Design review of a minibinder against a bacterial coil-containing protein

The starting design was a 66-residue minibinder that lay against the helices of its target, a bacterial coil-containing protein, using its second helix and a neighboring patch of strands and loop.

Target sequence, possibly one domain of the protein: MSEEVIKELEQRMAEIETLKSELWEQGQYDPMMEAEYWDCQIVIKQMKEGDQADVSDLEQKKHNGMIAAQQQIHKAAQEKK

Starting binder sequence: SEEALEELEAVAAAAEAEIEGVSRKRERRLLILRYLRVLRELAYKPGFDVYPLDFDDKVRIVITPQ

Predicted structure:
Amino acid sequence: MSEEVIKELEQRMAEIETLKSELWEQGQYDPMMEAEYWDCQIVIKQMKEGDQADVSDLEQKKHNGMIAAQQQIHKAAQEKK
Amino acid sequence: SEEALEELEAVAAAAEAEIEGVSRKRERRLLILRYLRVLRELAYKPGFDVYPLDFDDKVRIVITPQ
Repeated sequence: MSEEVIKELEQRMAEIETLKSELWEQGQYDPMMEAEYWDCQIVIKQMKEGDQADVSDLEQKKHNGMIAAQQQIHKAAQEKK
Repeated sequence: SEEALEELEAVAAAAEAEIEGVSRKRERRLLILRYLRVLRELAYKPGFDVYPLDFDDKVRIVITPQ
């Protein structure tokens, strides 16, 4: 049961790595894919080690991606009109 | 198109409501990850970007044209 969820998340992480490479070749960066990648790792670690697992480093990396995403949205909203 | 954006916004609103009802952090994260896959799949052909912003106590799903 939980092994199936872990496999699903690991597959998504691999998909994100491929998409990041494609975006990088186009000179693009998607901070939401970064945040998603680290969220996948957080959940996998918690399922393997328990909800008390130390995920503070991973949460910081996710948070950095979320801040960058919010900045992109704010900038895009300013340029619309 | 306008119809595609309205459908995406409806799915996003439903997702936000469901996610808001989940109090356990790990389950909330998993639900957000699953909705992100659904929303990105729906947004691909019409050409929209999806940003599920998940700060600790709120989630906001932002949809923008590419």

All structures and effects on binding described here were computed, and none has been tested by experiment.

Along the binder's second helix, Leu30, Leu33 and Leu36 supplied nonpolar packing, while Arg26, Arg29, Arg34, Arg37 and Arg40 formed salt bridges with acidic side chains of the target. The binder's Tyr51, Pro52, Leu53, Phe55 and Val62 covered a hydrophobic surface made of target Met32, Met66 and Ile73. Beside them, binder Asp54 paired with target Lys62.

Trial 1 made the mutation Leu33Asn in the binder's second helix, where the leucine had rested against target Glu36, Asp39 and Cys40. With this variant, predicted affinity decreased relative to the running best, still the starting design. No reliable bound arrangement emerged. Asparagine is about as large as leucine but polar, and its amide was probably costly to bury here.

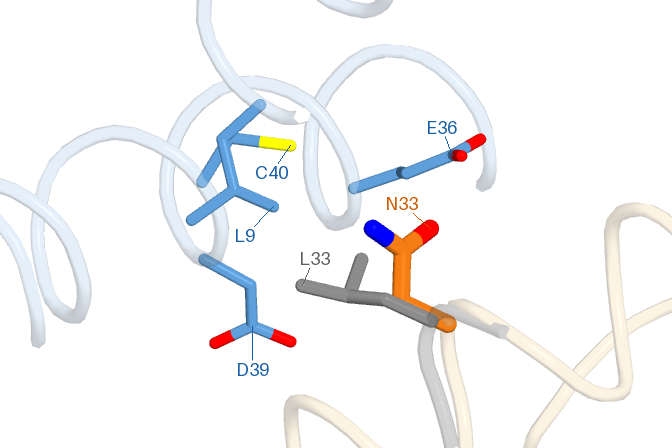
Binder Leu33Asn laid onto the earlier pose, with the old side chain in gray, the new one in orange, and target Leu9, Glu36, Asp39 and Cys40 in blue. Only one of the repeated predictions is pictured each time, with dashes for its possible hydrogen bonds; only those that persist from model to model count as bonds in the text.

Trial 2, Leu33Phe, put an aromatic ring in place of the same leucine next to target Glu36, Asp39 and Cys40. Due to this mutation, the modeled interaction was undermined, and leucine stayed. The binder could not be placed with confidence. Hydrophobicity alone seemed insufficient, and the ring may have been too bulky for the space.

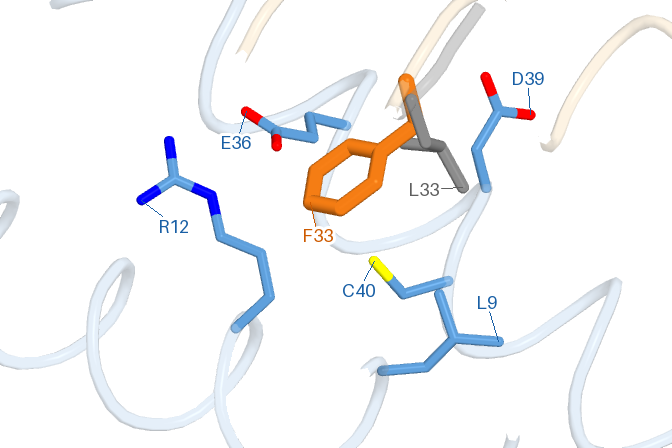
Binder Leu33Phe laid onto the earlier pose, among target Leu9, Arg12, Glu36, Asp39 and Cys40.

Trial 3 made Phe55His in the binder's loop, where the phenylalanine had touched target Met66. When introduced into this binder, it had no appreciable effect on predicted binding and was not kept. The histidine found no stable partner, and binder Leu36 lost contact with target Glu36, which suggested that neither the old ring's packing nor that contact was essential.

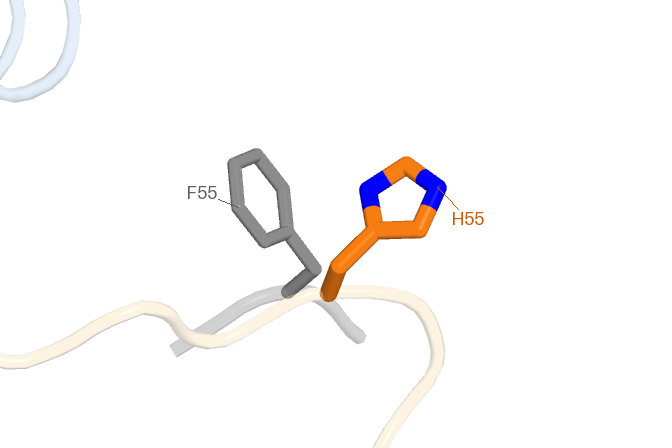
Binder Phe55His, with the old binder laid onto the new pose and no target residue near enough to draw.

Trial 4, Leu33Ile, exchanged the binder leucine lying against target Glu36, Asp39 and Cys40 for its isomer. The variant showed better predicted binding and became the running best. Isoleucine kept target Asp39 and Cys40, gave up Glu36 and reached Leu9. Branching closer to the backbone probably directed the same nonpolar bulk toward a more hydrophobic partner, without the polarity of asparagine or the size of phenylalanine.

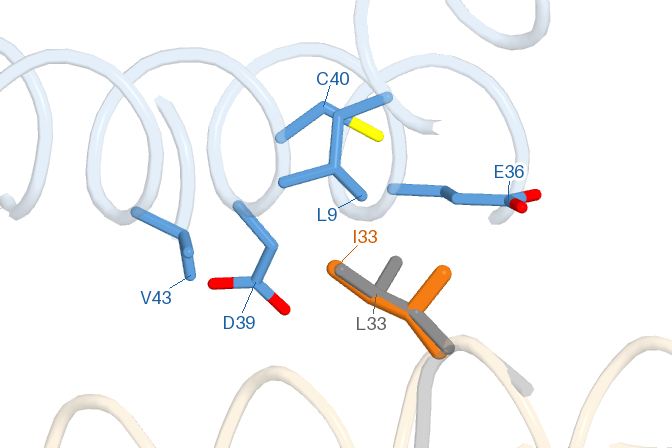
Binder Leu33Ile with target Leu9, Glu36, Asp39, Cys40 and Val43.

Trial 5 added Arg29Phe to the Ile33 design. This arginine, in the binder's second helix, had formed salt bridges with target Asp39 and Glu59 and lain along Ile42 and Val43, close to the like charge of Lys62. Predicted affinity fell sharply relative to the running best. The complex was too uncertain to show new contacts, but a phenyl ring could offer the acidic groups neither a positive charge nor a conventional hydrogen bond, a likely cause of the loss.

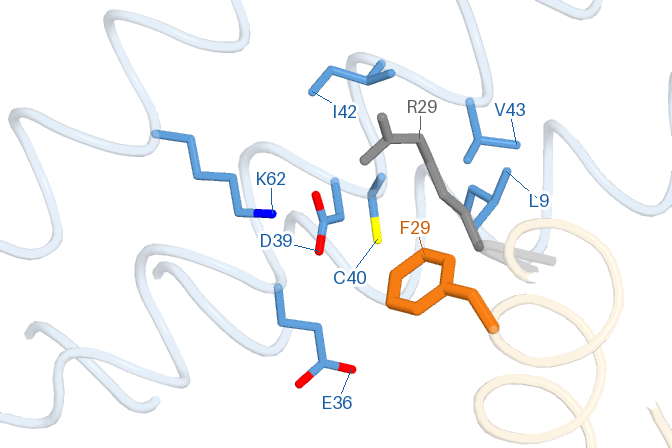
Binder Arg29Phe with nearby target residues including Asp39, Ile42, Val43 and Lys62.

Trial 6 made Arg40Ile farther along the binder helix, where the arginine had paired with target Glu36 while sitting near target Arg12. The mutation severely undermined the predicted interaction, leaving no dependable pose. Any relief of repulsion from Arg12 was apparently outweighed by removing a long, charged side chain from beside the target's acidic groups.

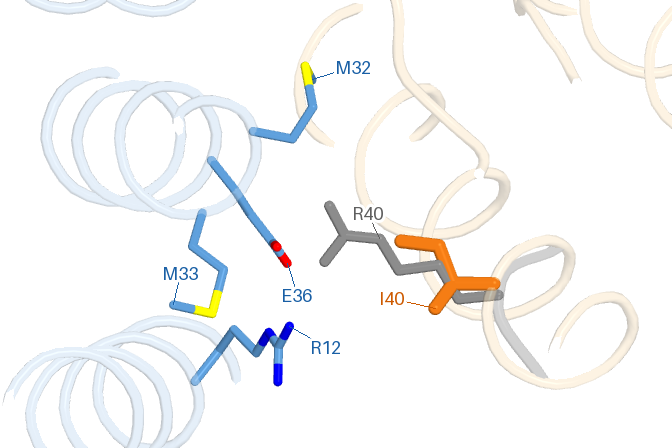
Binder Arg40Ile laid onto the earlier pose, beside target Arg12, Met32, Met33 and Glu36.

Trial 7, Arg29Gln, replaced the binder arginine that bridged target Asp39 and Glu59 with a neutral amide. In this binder, it was predicted to impair binding greatly. How the variant would sit remained unresolved. Glutamine can donate and accept hydrogen bonds, so polarity by itself did not seem to satisfy this site.

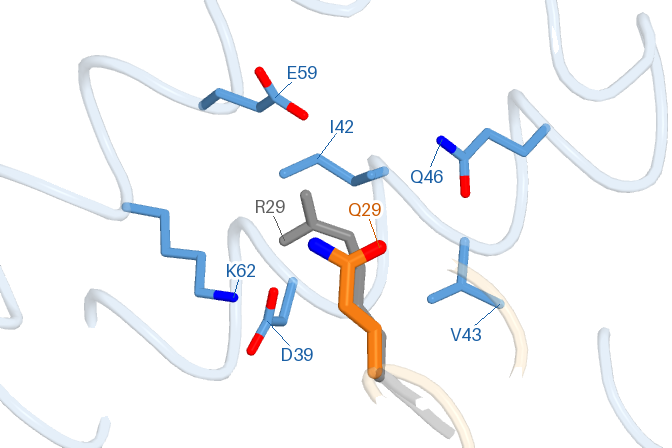
Binder Arg29Gln with target Asp39, Ile42, Val43, Gln46, Glu59 and Lys62.

Trial 8 made Arg29Val, shortening the binder side chain that had stretched across target Ile42 and Val43 to pair with Asp39 and Glu59. The variant showed much poorer computed binding and had no trustworthy bound structure. Valine probably lacked both the reach and the polar tip needed here, and it is also less favorable in a helix.

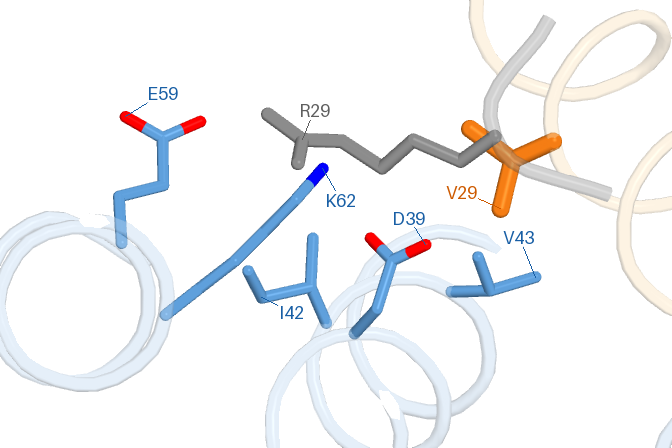
Binder Arg29Val with target Asp39, Ile42, Val43, Glu59 and Lys62.

Trial 9 made Val50Tyr in the binder's first strand, where the valine had only grazed target Met32. Expected affinity decreased relative to the running best. The tyrosine made no lasting contact. Although binder Arg29 gained packing against target Asp39, binder Leu53 came away from target Met66 and Ile73, and binder Asp54 lost its salt bridge to target Lys62. The larger residue may have shifted the strand and the loop after it.

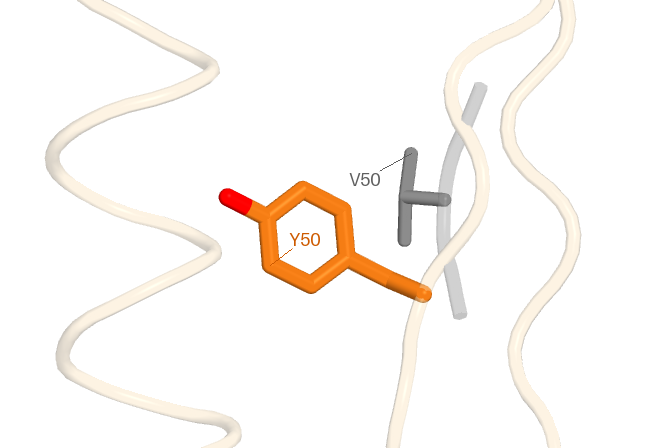
Binder Val50Tyr, with no target residue close enough to be shown.

Trial 10, Arg29Tyr, placed a phenol where the binder's arginine had met target Asp39, Ile42, Val43 and Glu59. Due to this change, the modeled interaction was badly weakened, and no convincing placement was found. The hydroxyl evidently did not make up for the arginine, perhaps because the long, rigid side chain held it away from suitable partners.

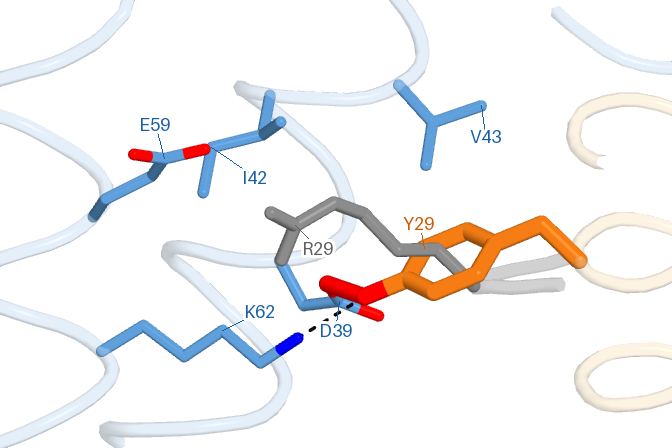
Binder Arg29Tyr with target Asp39, Ile42, Val43, Glu59 and Lys62.

Trial 11 made Asp54Leu in the binder's loop, where the aspartate had formed a salt bridge with target Lys62. When introduced, it strongly impaired predicted binding. The binder's position became uncertain. The likeliest explanation was loss of the charge pair, though aspartate may also have helped to shape the loop.

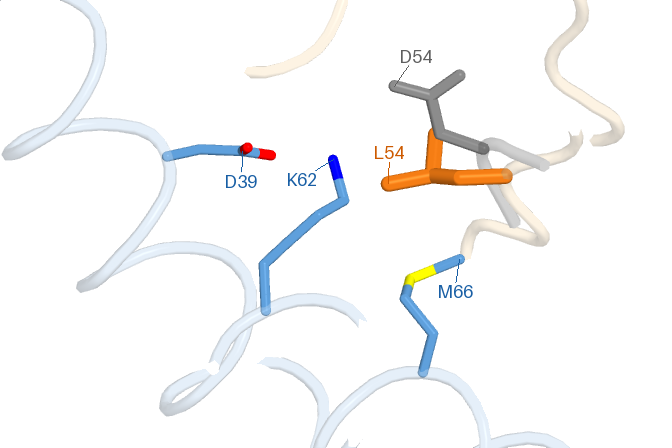
Binder Asp54Leu laid onto the earlier pose, near target Asp39, Lys62 and Met66.

Trial 12, Arg29Met, substituted a long, flexible, uncharged side chain for the binder arginine paired with target Asp39 and Glu59. The variant showed poorer predicted binding. Methionine lay against target Asp39, Ile42 and Val43 but made no salt bridge, and binder Leu36, Tyr51 and Leu53 lost their respective contacts with target Glu36, Ile73 and Met66. It appeared to imitate the stem of arginine without the polar head, which could explain a milder loss than with the earlier substitutions here.

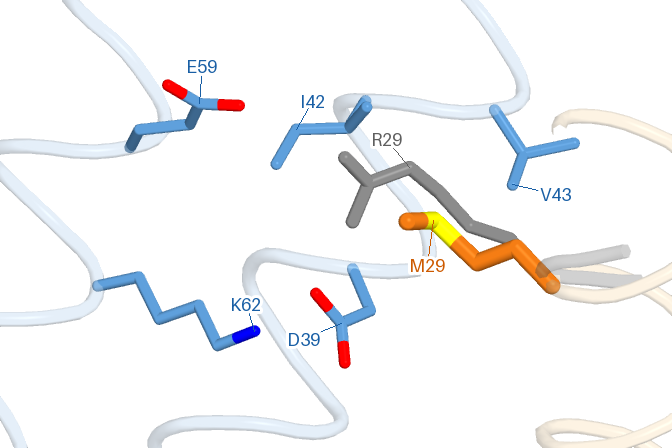
Binder Arg29Met with target Asp39, Ile42, Val43, Glu59 and Lys62.

Trial 13 made Phe55Tyr in the binder's loop. In the running best, this phenylalanine had contacted target His63, Met66, Ile67 and Gln70. The variant's predicted affinity roughly matched that of the running best, and phenylalanine stayed. Tyrosine held no consistent contact. Binder Leu53 left target Met66 and Ile73, and binder Leu36 left target Glu36, while binder Pro52 and Arg29 gained packing with target Met66 and Asp39, respectively. Those gains may have offset the losses, and position 55 again seemed tolerant.

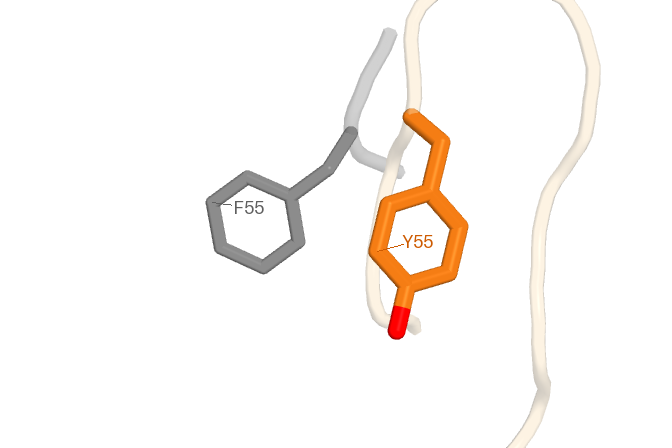
Binder Phe55Tyr, with the old binder laid onto the new pose and no target residue within drawing range.

Trial 14 made Thr64Met in the binder's second strand, where the threonine had touched target Ile73. The modeled interaction was essentially undisturbed, and the mutation was not carried forward. Methionine reached target Ala76 instead, binder Arg29 gained packing against target Asp39, and binder Arg26 lost touch with target Met47. This looked like an even exchange of peripheral contacts.

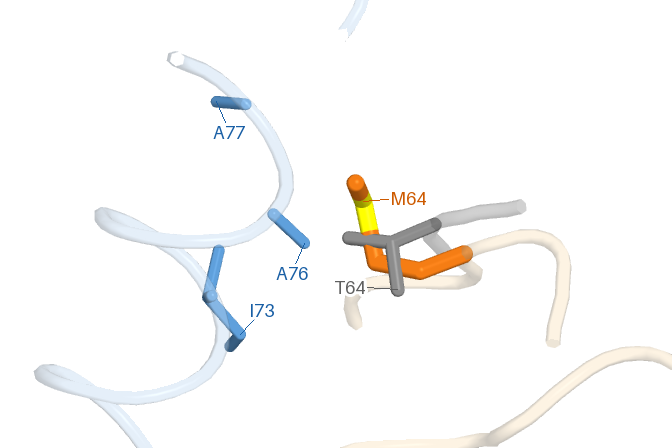
Binder Thr64Met with target Ile73, Ala76 and Ala77.

Trial 15, Arg29His, put an imidazole in place of the binder arginine that bridged target Asp39 and Glu59 near Lys62. In this binder, it had no clear effect on predicted binding, so arginine was retained. Histidine hydrogen-bonded to target Asp39 and Lys62 while staying against Ile42 and Val43, and binder Asp54 gained packing with target Lys62. Well-placed hydrogen bonds, perhaps with less repulsion from the lysine, apparently stood in for the salt bridges. Since glutamine and tyrosine had not managed this, the geometry of the polar group probably mattered.

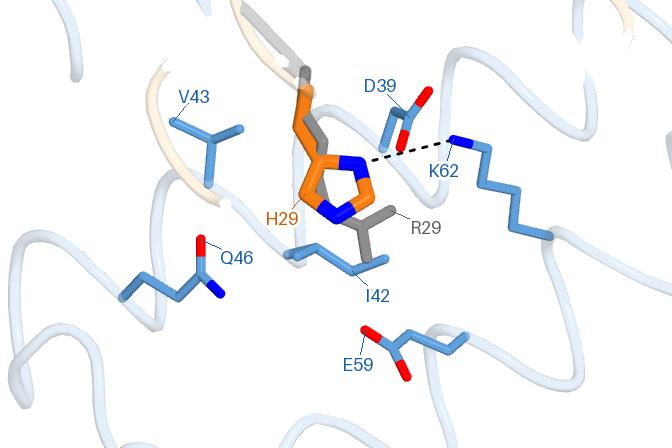
Binder Arg29His with target Asp39, Ile42, Val43, Gln46, Glu59 and Lys62.

Trial 16 made Leu53Phe in the binder's first strand, where the leucine had rested on target Met66, Gln70 and Ile73. The variant showed better computed binding and became the running best, now carrying Ile33 and Phe53. The ring preserved those contacts and extended to target Met32 and Ala69, although binder Val62 drew away from target Ile73. A broad aromatic face probably covered this methionine-rich surface more completely than leucine had.

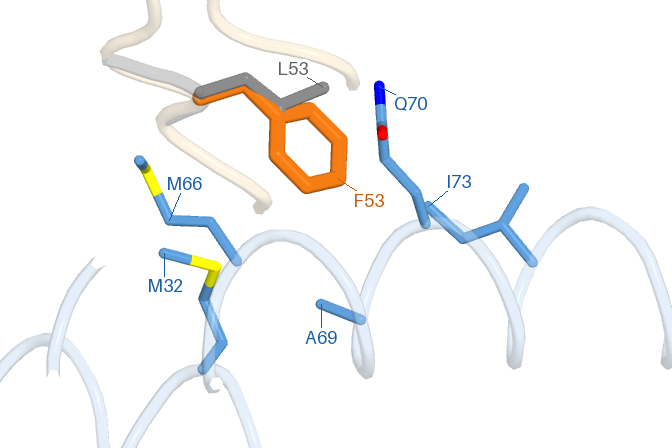
Binder Leu53Phe with target Met32, Met66, Ala69, Gln70 and Ile73.

Trial 17 made Arg26Leu in the binder's second helix, where the arginine had lain against target Val43 and Gln46 and paired with Asp51. Due to this mutation, the predicted interaction was greatly undermined. No bound arrangement could be trusted. Leucine could supply nonpolar surface but could not pair with the aspartate, so the salt bridge may have anchored this end of the helix.

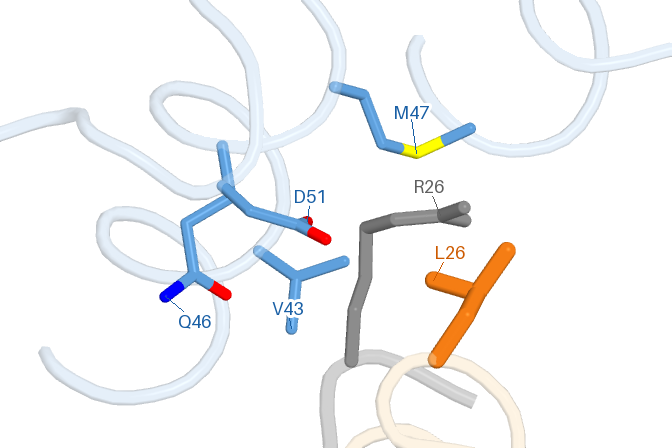
Binder Arg26Leu with target Val43, Gln46, Met47 and Asp51.

Trial 18 made Pro52Ala in the binder's first strand, where the proline had sat against target Met32. When introduced into the Ile33 and Phe53 design, it greatly improved predicted binding and was kept. Alanine itself only brushed target Met32 and Met66, while binder Leu36 and Arg40 settled against Met32. Binder Arg40 lost both its proximity to target Arg12 and its salt bridge to target Glu36, and binder Asp54 came near the like charge of target Asp39. These mixed changes did not readily explain so large a gain. Replacing proline restores a backbone NH and relaxes a conformational constraint, which may have let strand and helix seat better together.

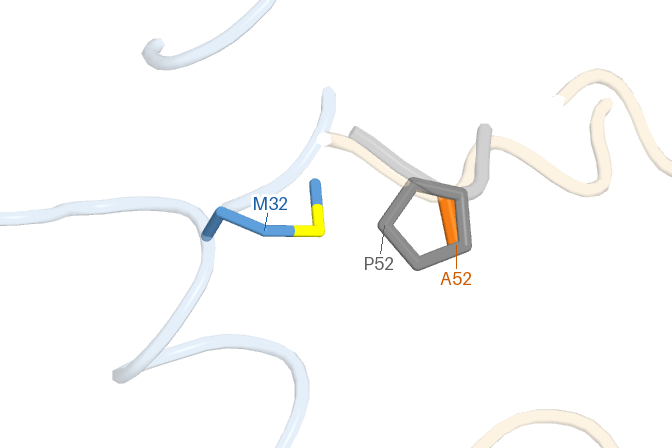
Binder Pro52Ala beside target Met32.

The best design overall was Leu33Ile + Pro52Ala + Leu53Phe. It had a confidently modeled interface and was predicted to bind far better than the starting design.

Final binder sequence: SEEALEELEAVAAAAEAEIEGVSRKRERRLLIIRYLRVLRELAYKPGFDVYAFDFDDKVRIVITPQ

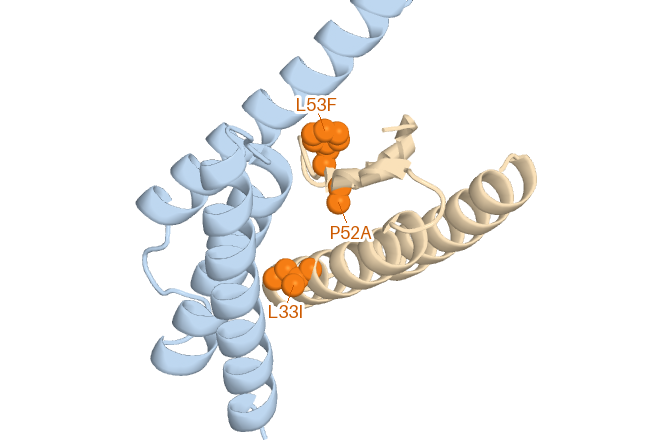
The whole final complex, with the target in pale blue, the binder in pale orange, and the side chains changed by Leu33Ile + Pro52Ala + Leu53Phe as orange spheres.

Against this target, the predictions favored a binder helix with polar anchors around a closely fitted aliphatic center. Binder position 33 did best with isoleucine against target Leu9, Asp39 and Cys40, and worse with a polar amide or a phenyl ring. Binder positions 26 and 40 favored arginine, paired in the final model with target Asp51 and Asp30, respectively. Binder position 29 appeared to need both packing against target Ile42 and Val43 and a polar group aimed at Asp39. Arginine and histidine met that need about equally, methionine fell short, and glutamine, valine, phenylalanine and tyrosine fell far short.

On the strand side, the predictions favored phenylalanine at binder position 53, covering the target surface around Met32, Met66, Ala69 and Ile73, and aspartate at binder position 54, facing target Lys62. Alanine was preferred to proline at binder position 52, though it was tried only with Ile33 and Phe53 present. The substitutions tried at binder positions 55 and 64 made little difference. The modeled results argued against a bulky tyrosine at binder position 50, and most strongly against trading the charged anchors at binder positions 26, 29, 40 and 54 for hydrophobic side chains.